# Mutating a minibinder against a DUF433 protein

Our target is a DUF433 domain-containing protein from a Chloroflexota bacterium.

Target sequence: MGGPTGHPYIIRNSRMHHGEPTIDGSSITVRTVIERTRLGDTPEQIVEAYPVLTLAQVHDALAYYYDHPGEIEEYIQENREALWRMKQQLDTVVIATLHP

Starting binder: SKRILKRLKKIRKKLKKLRKKAKKKAKKEGTPESRRLADAADRLAEKRRQLLTMVRRDPGVDEDAVEEIMDIMEKAIKIIRKKLQ

Folding the sequences together gives this model.
């Protein structure tokens, strides 16, 4: 039994992170926990990086991902595309300044 | 992170000076190149603001990607500064 999301530490707030599932009491999204895990961080290392979090909260974010993998993968992809798009737009600015 | 935010503040200062110089030269010369350089400086300033917003809103942002973007901004600033001389 969990809270409103079915996960006691995971909330959604449309005014934060475009409604991304987020660890309650923090600004850390489930997506962020998953991305750090994929970079090789253990749950303990994630808590060290974000001391506001507990291990229970980190594991609940992982559990949320396993219940909602498609949702979280879409947020991961969208975040990566936003940064990639900014890089492309800056490359265009650089090219424009080099060529009359 | 505090390191990224500090670097973005330094880029803001460089862009403020660059935009002022580029706008002055564009107003004085009025050439297509001088206007293009002023437009480029303005676009860099907007992208810096967008990047700052992304970093502030997402503590888990990919810092390597952010560093790459800041490297490109500084490269562009350097190029524009040379062309304004």
């Amino acid at each position: 039994m969990g809270g409103p999301t079915g996960h006691p530490y995971i909330i959604r707030n449309s005014r934060m992170h475009h409604g991304e599932p987020t660890i309650d009491g923090s600004s850390i999204t489930v997506r962020t926990v998953i991305e750090r895990t994929r970079l090789g961080d253990t749950p303990e290392q994630i808590v060290e990086a974000y001391p506001v979090l507990t291990l229970a909260q980190v594991h609940d974010a992982l559990a949320y991902y396993y219940d909602h993998p498609g949702e979280i993968e879409e947020y991961i992809q969208e975040n990566r595309e936003a940064l990639w798009r900014m890089k492309q737009q800056l490359d265009t600015v650089v090219i424009a300044t080099l060529h009359p | 992170s505090k390191r990224i935010l500090k670097r973005l503040k330094k880029i803001r200062k460089k862009l403020k000076k660059l935009r002022k110089k580029a706008k002055k030269k564009a107003k004085k010369e009025g050439t297509p190149e001088s206007r293009r350089l002023a437009d480029a400086a303005d676009r860099l300033a907007e992208k810096r603001r967008q990047l700052l917003t992304m970093v502030r809103r997402d503590p888990g942002v990919d810092e390597d990607a952010v560093e790459e973007i800041m490297d490109i901004m500084e490269k562009a600033i350097k190029i524009i500064r040379k062309k304004l001389q």

None of these binders has been made or tested, so every structure and outcome is a prediction.

## Helix 2, the loop and helix 3

We begin with R36N+Q50M+D58Y. The binder's R36 hydrogen-bonds to the backbone of target A96, Q50 grazes target M86, and D58 forms a salt bridge with target R31. The mutant is predicted to be severely damaging. It yields no reliable complex, so we cannot single out a culprit.

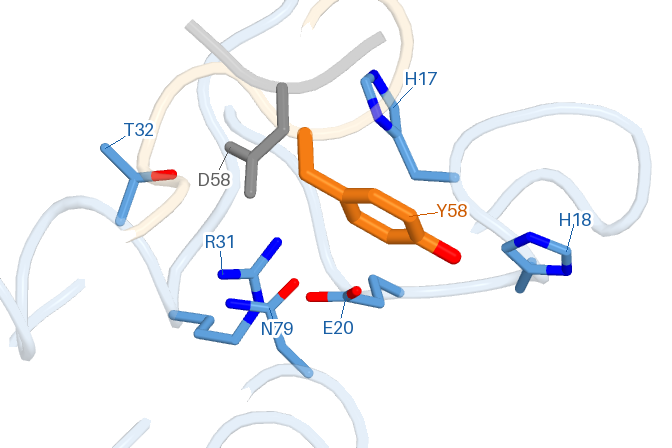
D58Y, with the old side chain gray, the new one orange and target residues, including R31 and T32, blue. Each close-up shows one of several predicted models, with close polar atoms joined by dashes; some don't hold up in repeat predictions, and the text doesn't count them.

Next, K47Y+P59N+I72W. K47 lies against the target's Q89 and L90, P59 against its S27 and I28, and I72 against its K87 and L90. This comes out far behind in the prediction, again without a trustworthy structure to explain why.

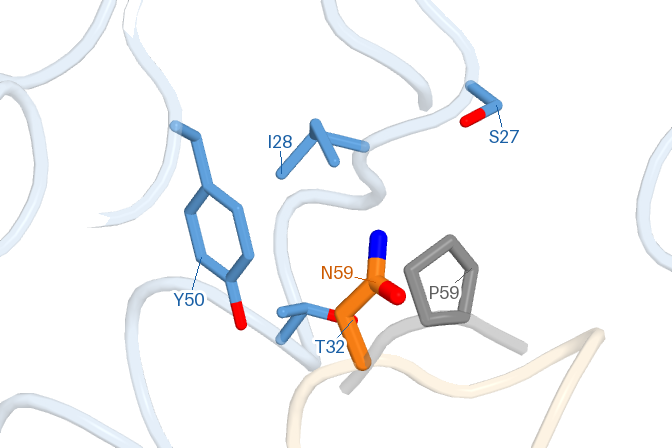
P59N beside target S27, I28, T32 and Y50.

What about R43K, where the arginine rests on target V93? It is predicted to be tolerated, and the starting design stays the running best. Lysine touches the same valine, so either long side chain probably supplies enough carbon surface.

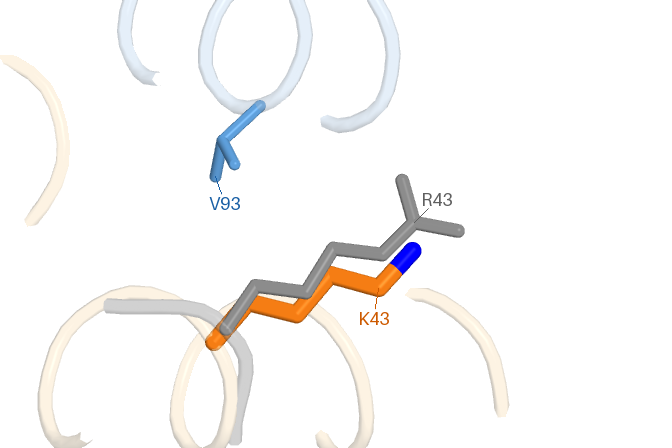
R43K beside target V93.

A40L+D58S changes an alanine that skims target V93 and T97, and the aspartate paired with target R31. The prediction puts it level, so we keep neither mutation. L40 reaches target A96 and T97, while S58 hydrogen-bonds to R31. The added packing may offset the lost salt bridge.

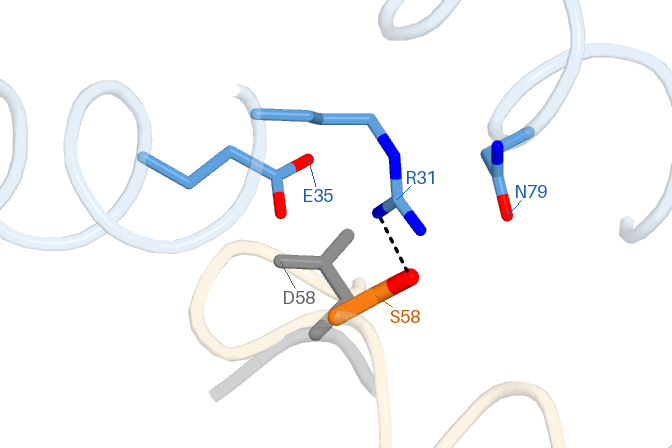
D58S near target R31, E35 and N79, with the old binder overlaid on the new pose.

Now I69E, on helix 3, where isoleucine nestles among the target's L83, M86, K87 and L90. This one mutation is predicted to be very damaging, and no dependable pose emerges. The likely cost is stripping water from a charged group to bury it against a greasy surface.

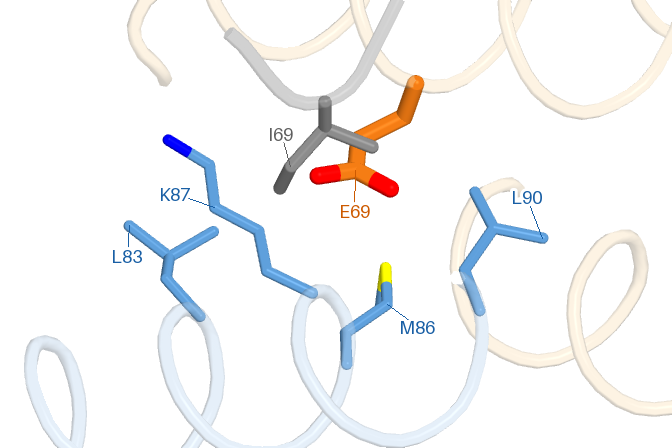
I69E among target L83, M86, K87 and L90.

## The loop and its flanking helices

Consider P59G. The proline sits on target S27 and I28, and its backbone hydrogen-bonds to target Y50. The mutant comes out ahead in the prediction and becomes the running best. G59 hydrogen-bonds to S27, including backbone to backbone. Removing the rigid ring plausibly lets the loop turn its main chain toward that partner.

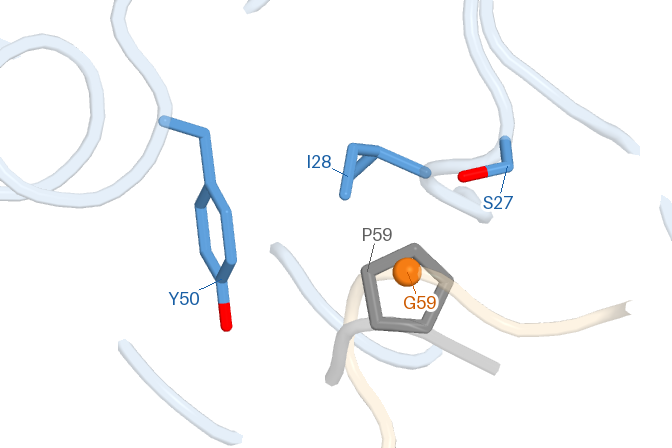
P59G beside target S27, I28 and Y50.

On that background comes L44W+G60Q. L44 leans on target V93, and G60 lightly brushes the target's S27, I28, T32 and Y50. The pair is predicted to be strongly damaging. We get no convincing complex, but both mutations add bulk, so crowding is a reasonable guess.

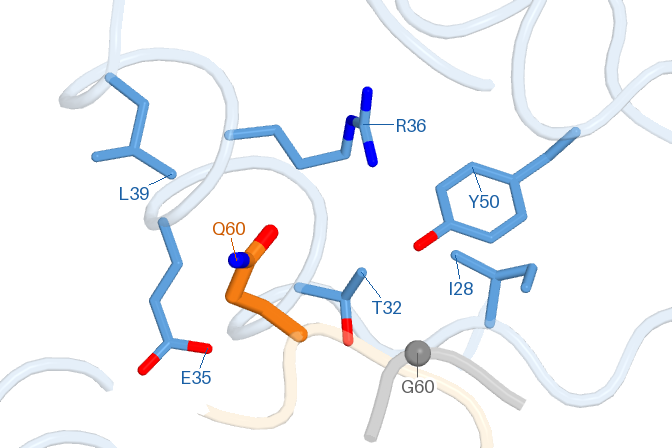
G60Q near target I28, T32, E35 and Y50.

L44Q+G59D+K83M alters the leucine on target V93, the glycine bonded to target S27, and a lysine bonded to the backbone of target T97. In the prediction it falls far behind, with no settled pose. A more polar position 44 or a less flexible loop could each contribute.

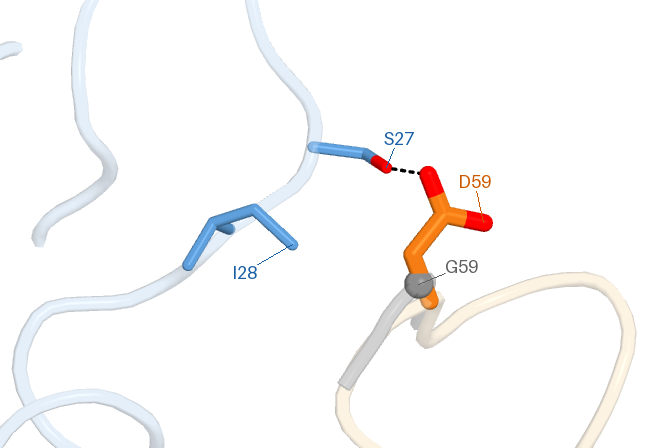
G59D beside target S27 and I28.

Take E33K+R57W+I69E. E33 has no regular partner, the backbone of R57 bonds to target H17, and I69 covers target M86 and L90. The combination is predicted to be heavily damaging and cannot be placed reliably. Given its effect alone, I69E may be explanation enough.

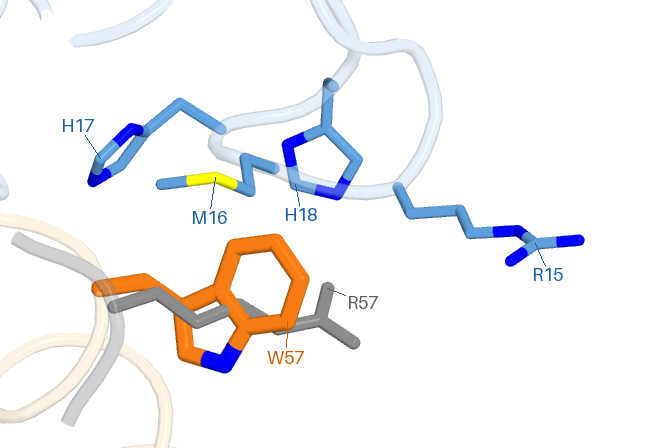
R57W near target R15, M16, H17 and H18.

In L51P+M54L+G60D, the old leucine meets target M86, the methionine meets target L83, and the glycine makes only glancing contact. This mutant comes out far behind in the prediction, its placement uncertain. Proline interrupts a helix's hydrogen bonding, which makes L51P a suspect, though nothing isolates it.

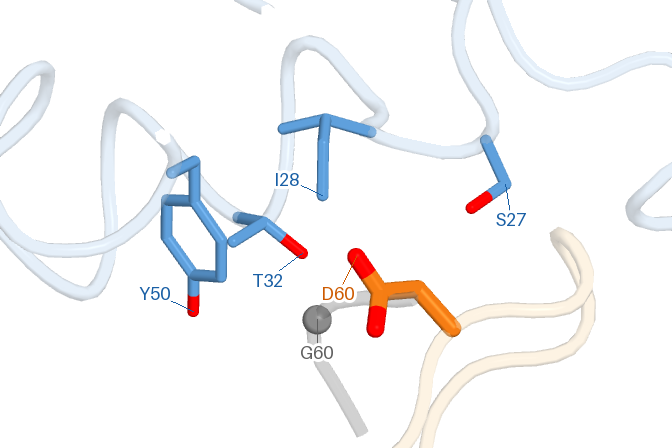
G60D near target S27, I28, T32 and Y50, with the mutant overlaid on the earlier design's pose.

How about D58A+K83H, at the residues holding target R31 and T97? It is predicted to be very damaging. A58 makes just a backbone hydrogen bond to target T32, H83 scarcely reaches target L98, and the binder's G59 loses part of its bonding to target S27. Loosening both ends of the interface may account for the result.

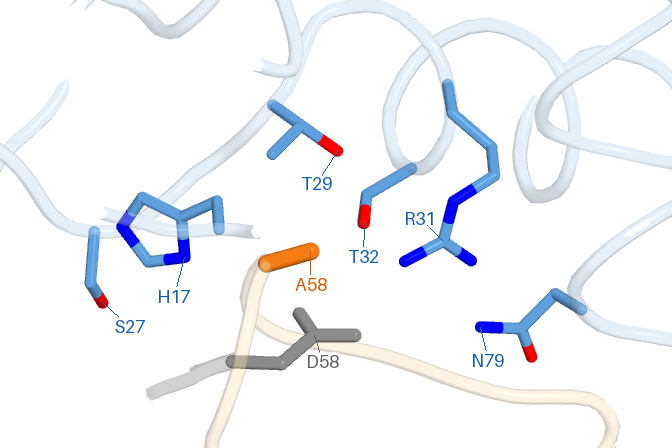
D58A near target S27, R31 and T32.

D58S+G59N+I79N changes the loop's partners for target R31 and S27, plus an isoleucine lying on target T97 and L98. It comes out behind in the prediction. S58 now bonds to the target's N79, N59 shifts to target I28, T32 and Y50, and the binder's own N79 hardly makes contact. The binder's D62 also approaches target E35, so charge repulsion may add to the lost packing.

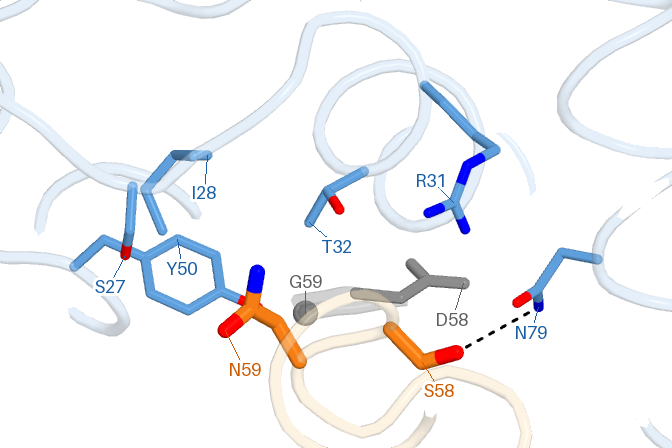
G59N and D58S near target S27, R31, Y50 and N79, with the old binder overlaid on the new pose.

G59P+I79V restores proline opposite target S27 and shortens the isoleucine on target T97 and L98. This is predicted to be damaging. P59 packs against the target but lacks glycine's hydrogen bonds to S27, and V79 touches only L98. Since it undoes an earlier gain, the proline is the likelier cause.

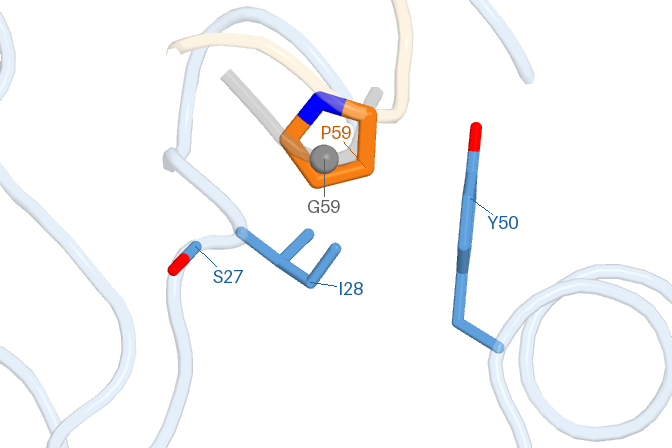
G59P beside target S27, I28 and Y50.

## Along the target's long helix

We turn to I72K+M73L. Both old residues touch target L90, and I72 also touches target K87. The pair is predicted to be advantageous and joins P59G in the running best. Both packing roles survive, and K72 adds a salt bridge to target D91. Lysine seems to suit this edge, with a carbon stem for packing and a charged tip for the acid, although L73 may share the credit.

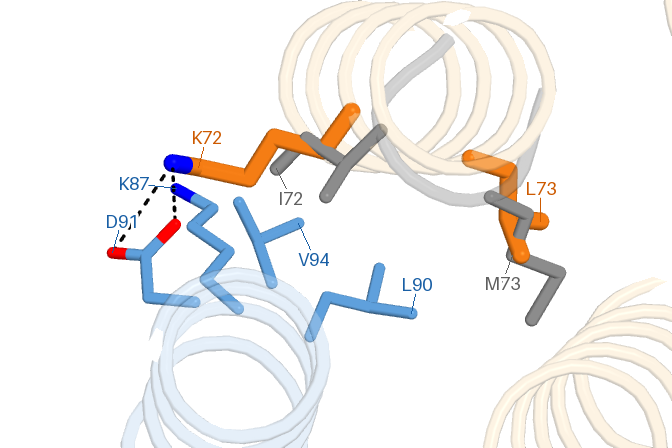
I72K and M73L against target K87, L90, D91 and V94.

Then we have R36Y+R57S+I79V. In the running best, R36 only skims target A96 and P100, the R57 backbone bonds to target H17, and I79 rests on target V94. The mutant comes out ahead in the prediction, and we carry all three mutations forward. Y36 lies on target A96 and T97, hydrogen-bonding to T97 and the backbone of target V93. S57 keeps the H17 bond, and V79 meets target T97 and L98. Tyrosine's ring and hydroxyl offer an appealing explanation, but we never see that mutation alone.

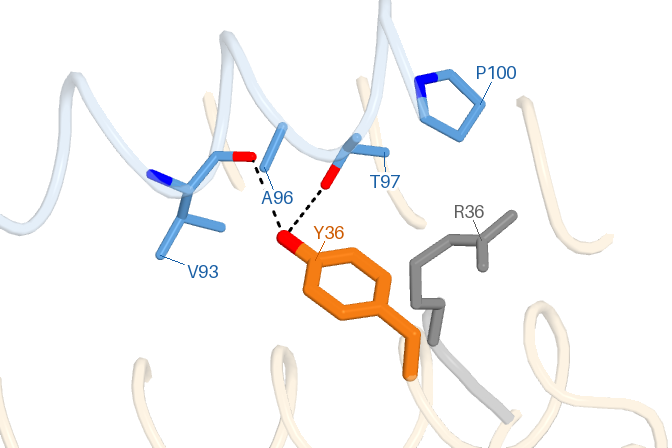
R36Y against target V93, A96, T97 and P100.

In L37S+K47S+V79Q, we change a leucine grazing target T97, the lysine on target Q89 and L90, and the valine on target T97 and L98. The prediction leaves it far behind. S37 has no lasting contact, S47 loses Q89, Q79 makes only faint contact, and the binder's Y36 loses its hydrogen bonds. Together, these polar replacements probably give the target helix too little to rest on.

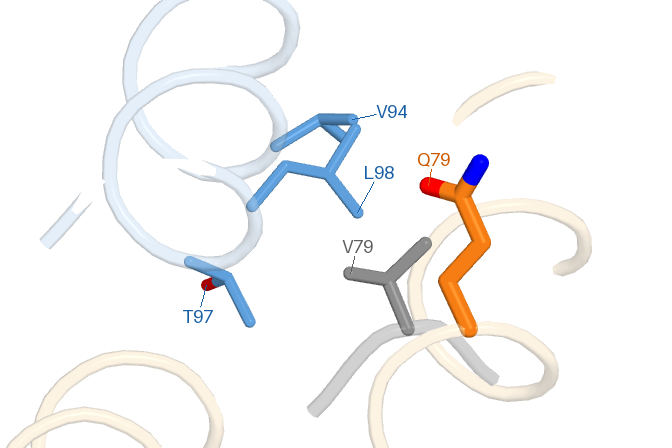
V79Q near target V94, T97 and L98.

K47Y+A65S changes that same lysine and an alanine touching target L83. It is predicted to be tolerated, leaving the running best unchanged. Y47 still lies across target Q89 and L90, without the hydrogen bond, while S65 keeps L83 and bonds to target K87. Reach may matter more than charge at position 47, unless the serine is compensating.

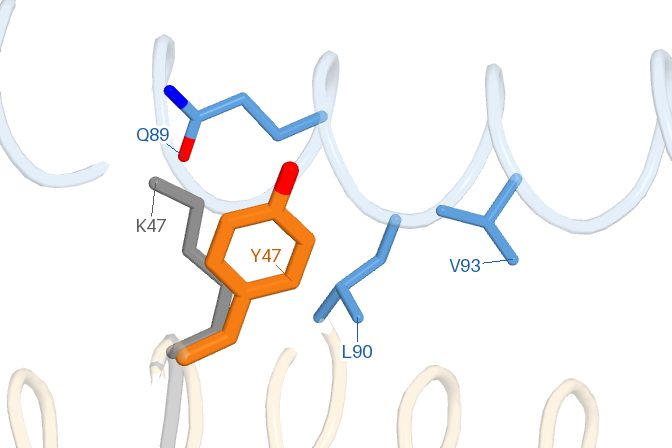
K47Y against target Q89, L90 and V93.

Now L44G+K47G+L73F, where L44 contacts target V93, K47 contacts target Q89 and L90, and L73 shares L90. This is predicted to be severely damaging. F73 still reaches L90, but neither glycine holds a contact, and the binder's Y36 again loses its hydrogen bonds. The glycines likely remove packing surface and may also destabilize helix 2.

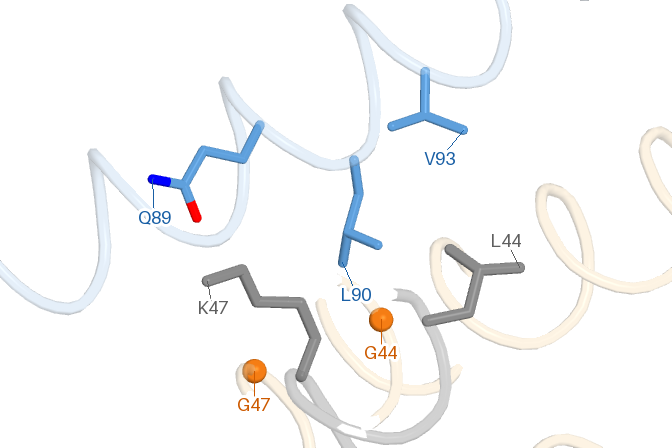
K47G and L44G opposite target Q89, L90 and V93.

G60I+I69V+K72W changes the loop's lightly touching glycine, the isoleucine on target L83, M86 and K87, and the lysine paired with target D91. It comes out far behind in the prediction. I60 just brushes target Y50, V69 loses L83, and W72 extends to target V94 but gives up the salt bridge. The binder's G59 also lets go of target S27, so a displaced loop may be part of the cost.

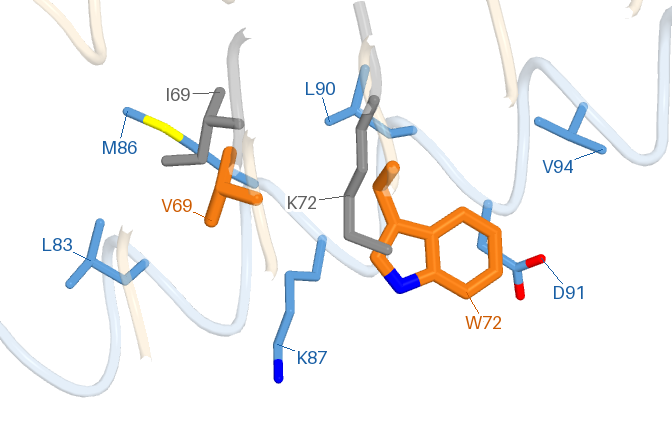
K72W and I69V against target L83, M86, K87, L90, D91 and V94.

## The whole interface

The best design overall carries R36Y+R57S+P59G+I72K+M73L+I79V, and it comes out far ahead of the start in the prediction, with a confidently modelled interface.

Final binder: SKRILKRLKKIRKKLKKLRKKAKKKAKKEGTPESRYLADAADRLAEKRRQLLTMVRSDGGVDEDAVEEIMDKLEKAIKVIRKKLQ

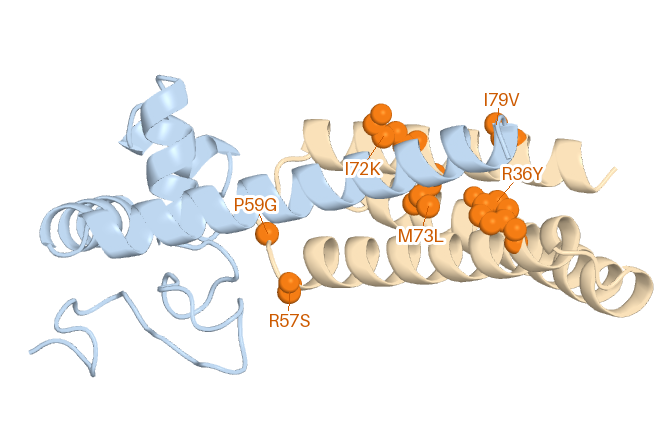
The final complex, with the target pale blue, the binder pale orange and side chains that differ from the start as orange spheres.

So what does this target want? Along its helix from L83 to L98, the predictions favor a hydrophobic strip, supplied by the binder's L44, L51, M54, I69, L73 and V79. The most direct evidence is at position 69, while the others are judged from contacts and combined mutations. Bordering that strip are binder side chains that both pack and make polar bonds: Y36 at target T97, K47 at target Q89, E68 at target K87 and K72 at target D91.

In the binder's loop, the predictions favor glycine at 59, with its backbone bonded to target S27, and a partner for target R31 at 58, here aspartate. Glycine also looks safest at 60, though it is never changed alone.

The predictions argue against burying an acid at binder position 69. More tentatively, they disfavor proline or glycine on the contact face of helix 2, very short side chains at 47, and polar replacements at 44 and 79.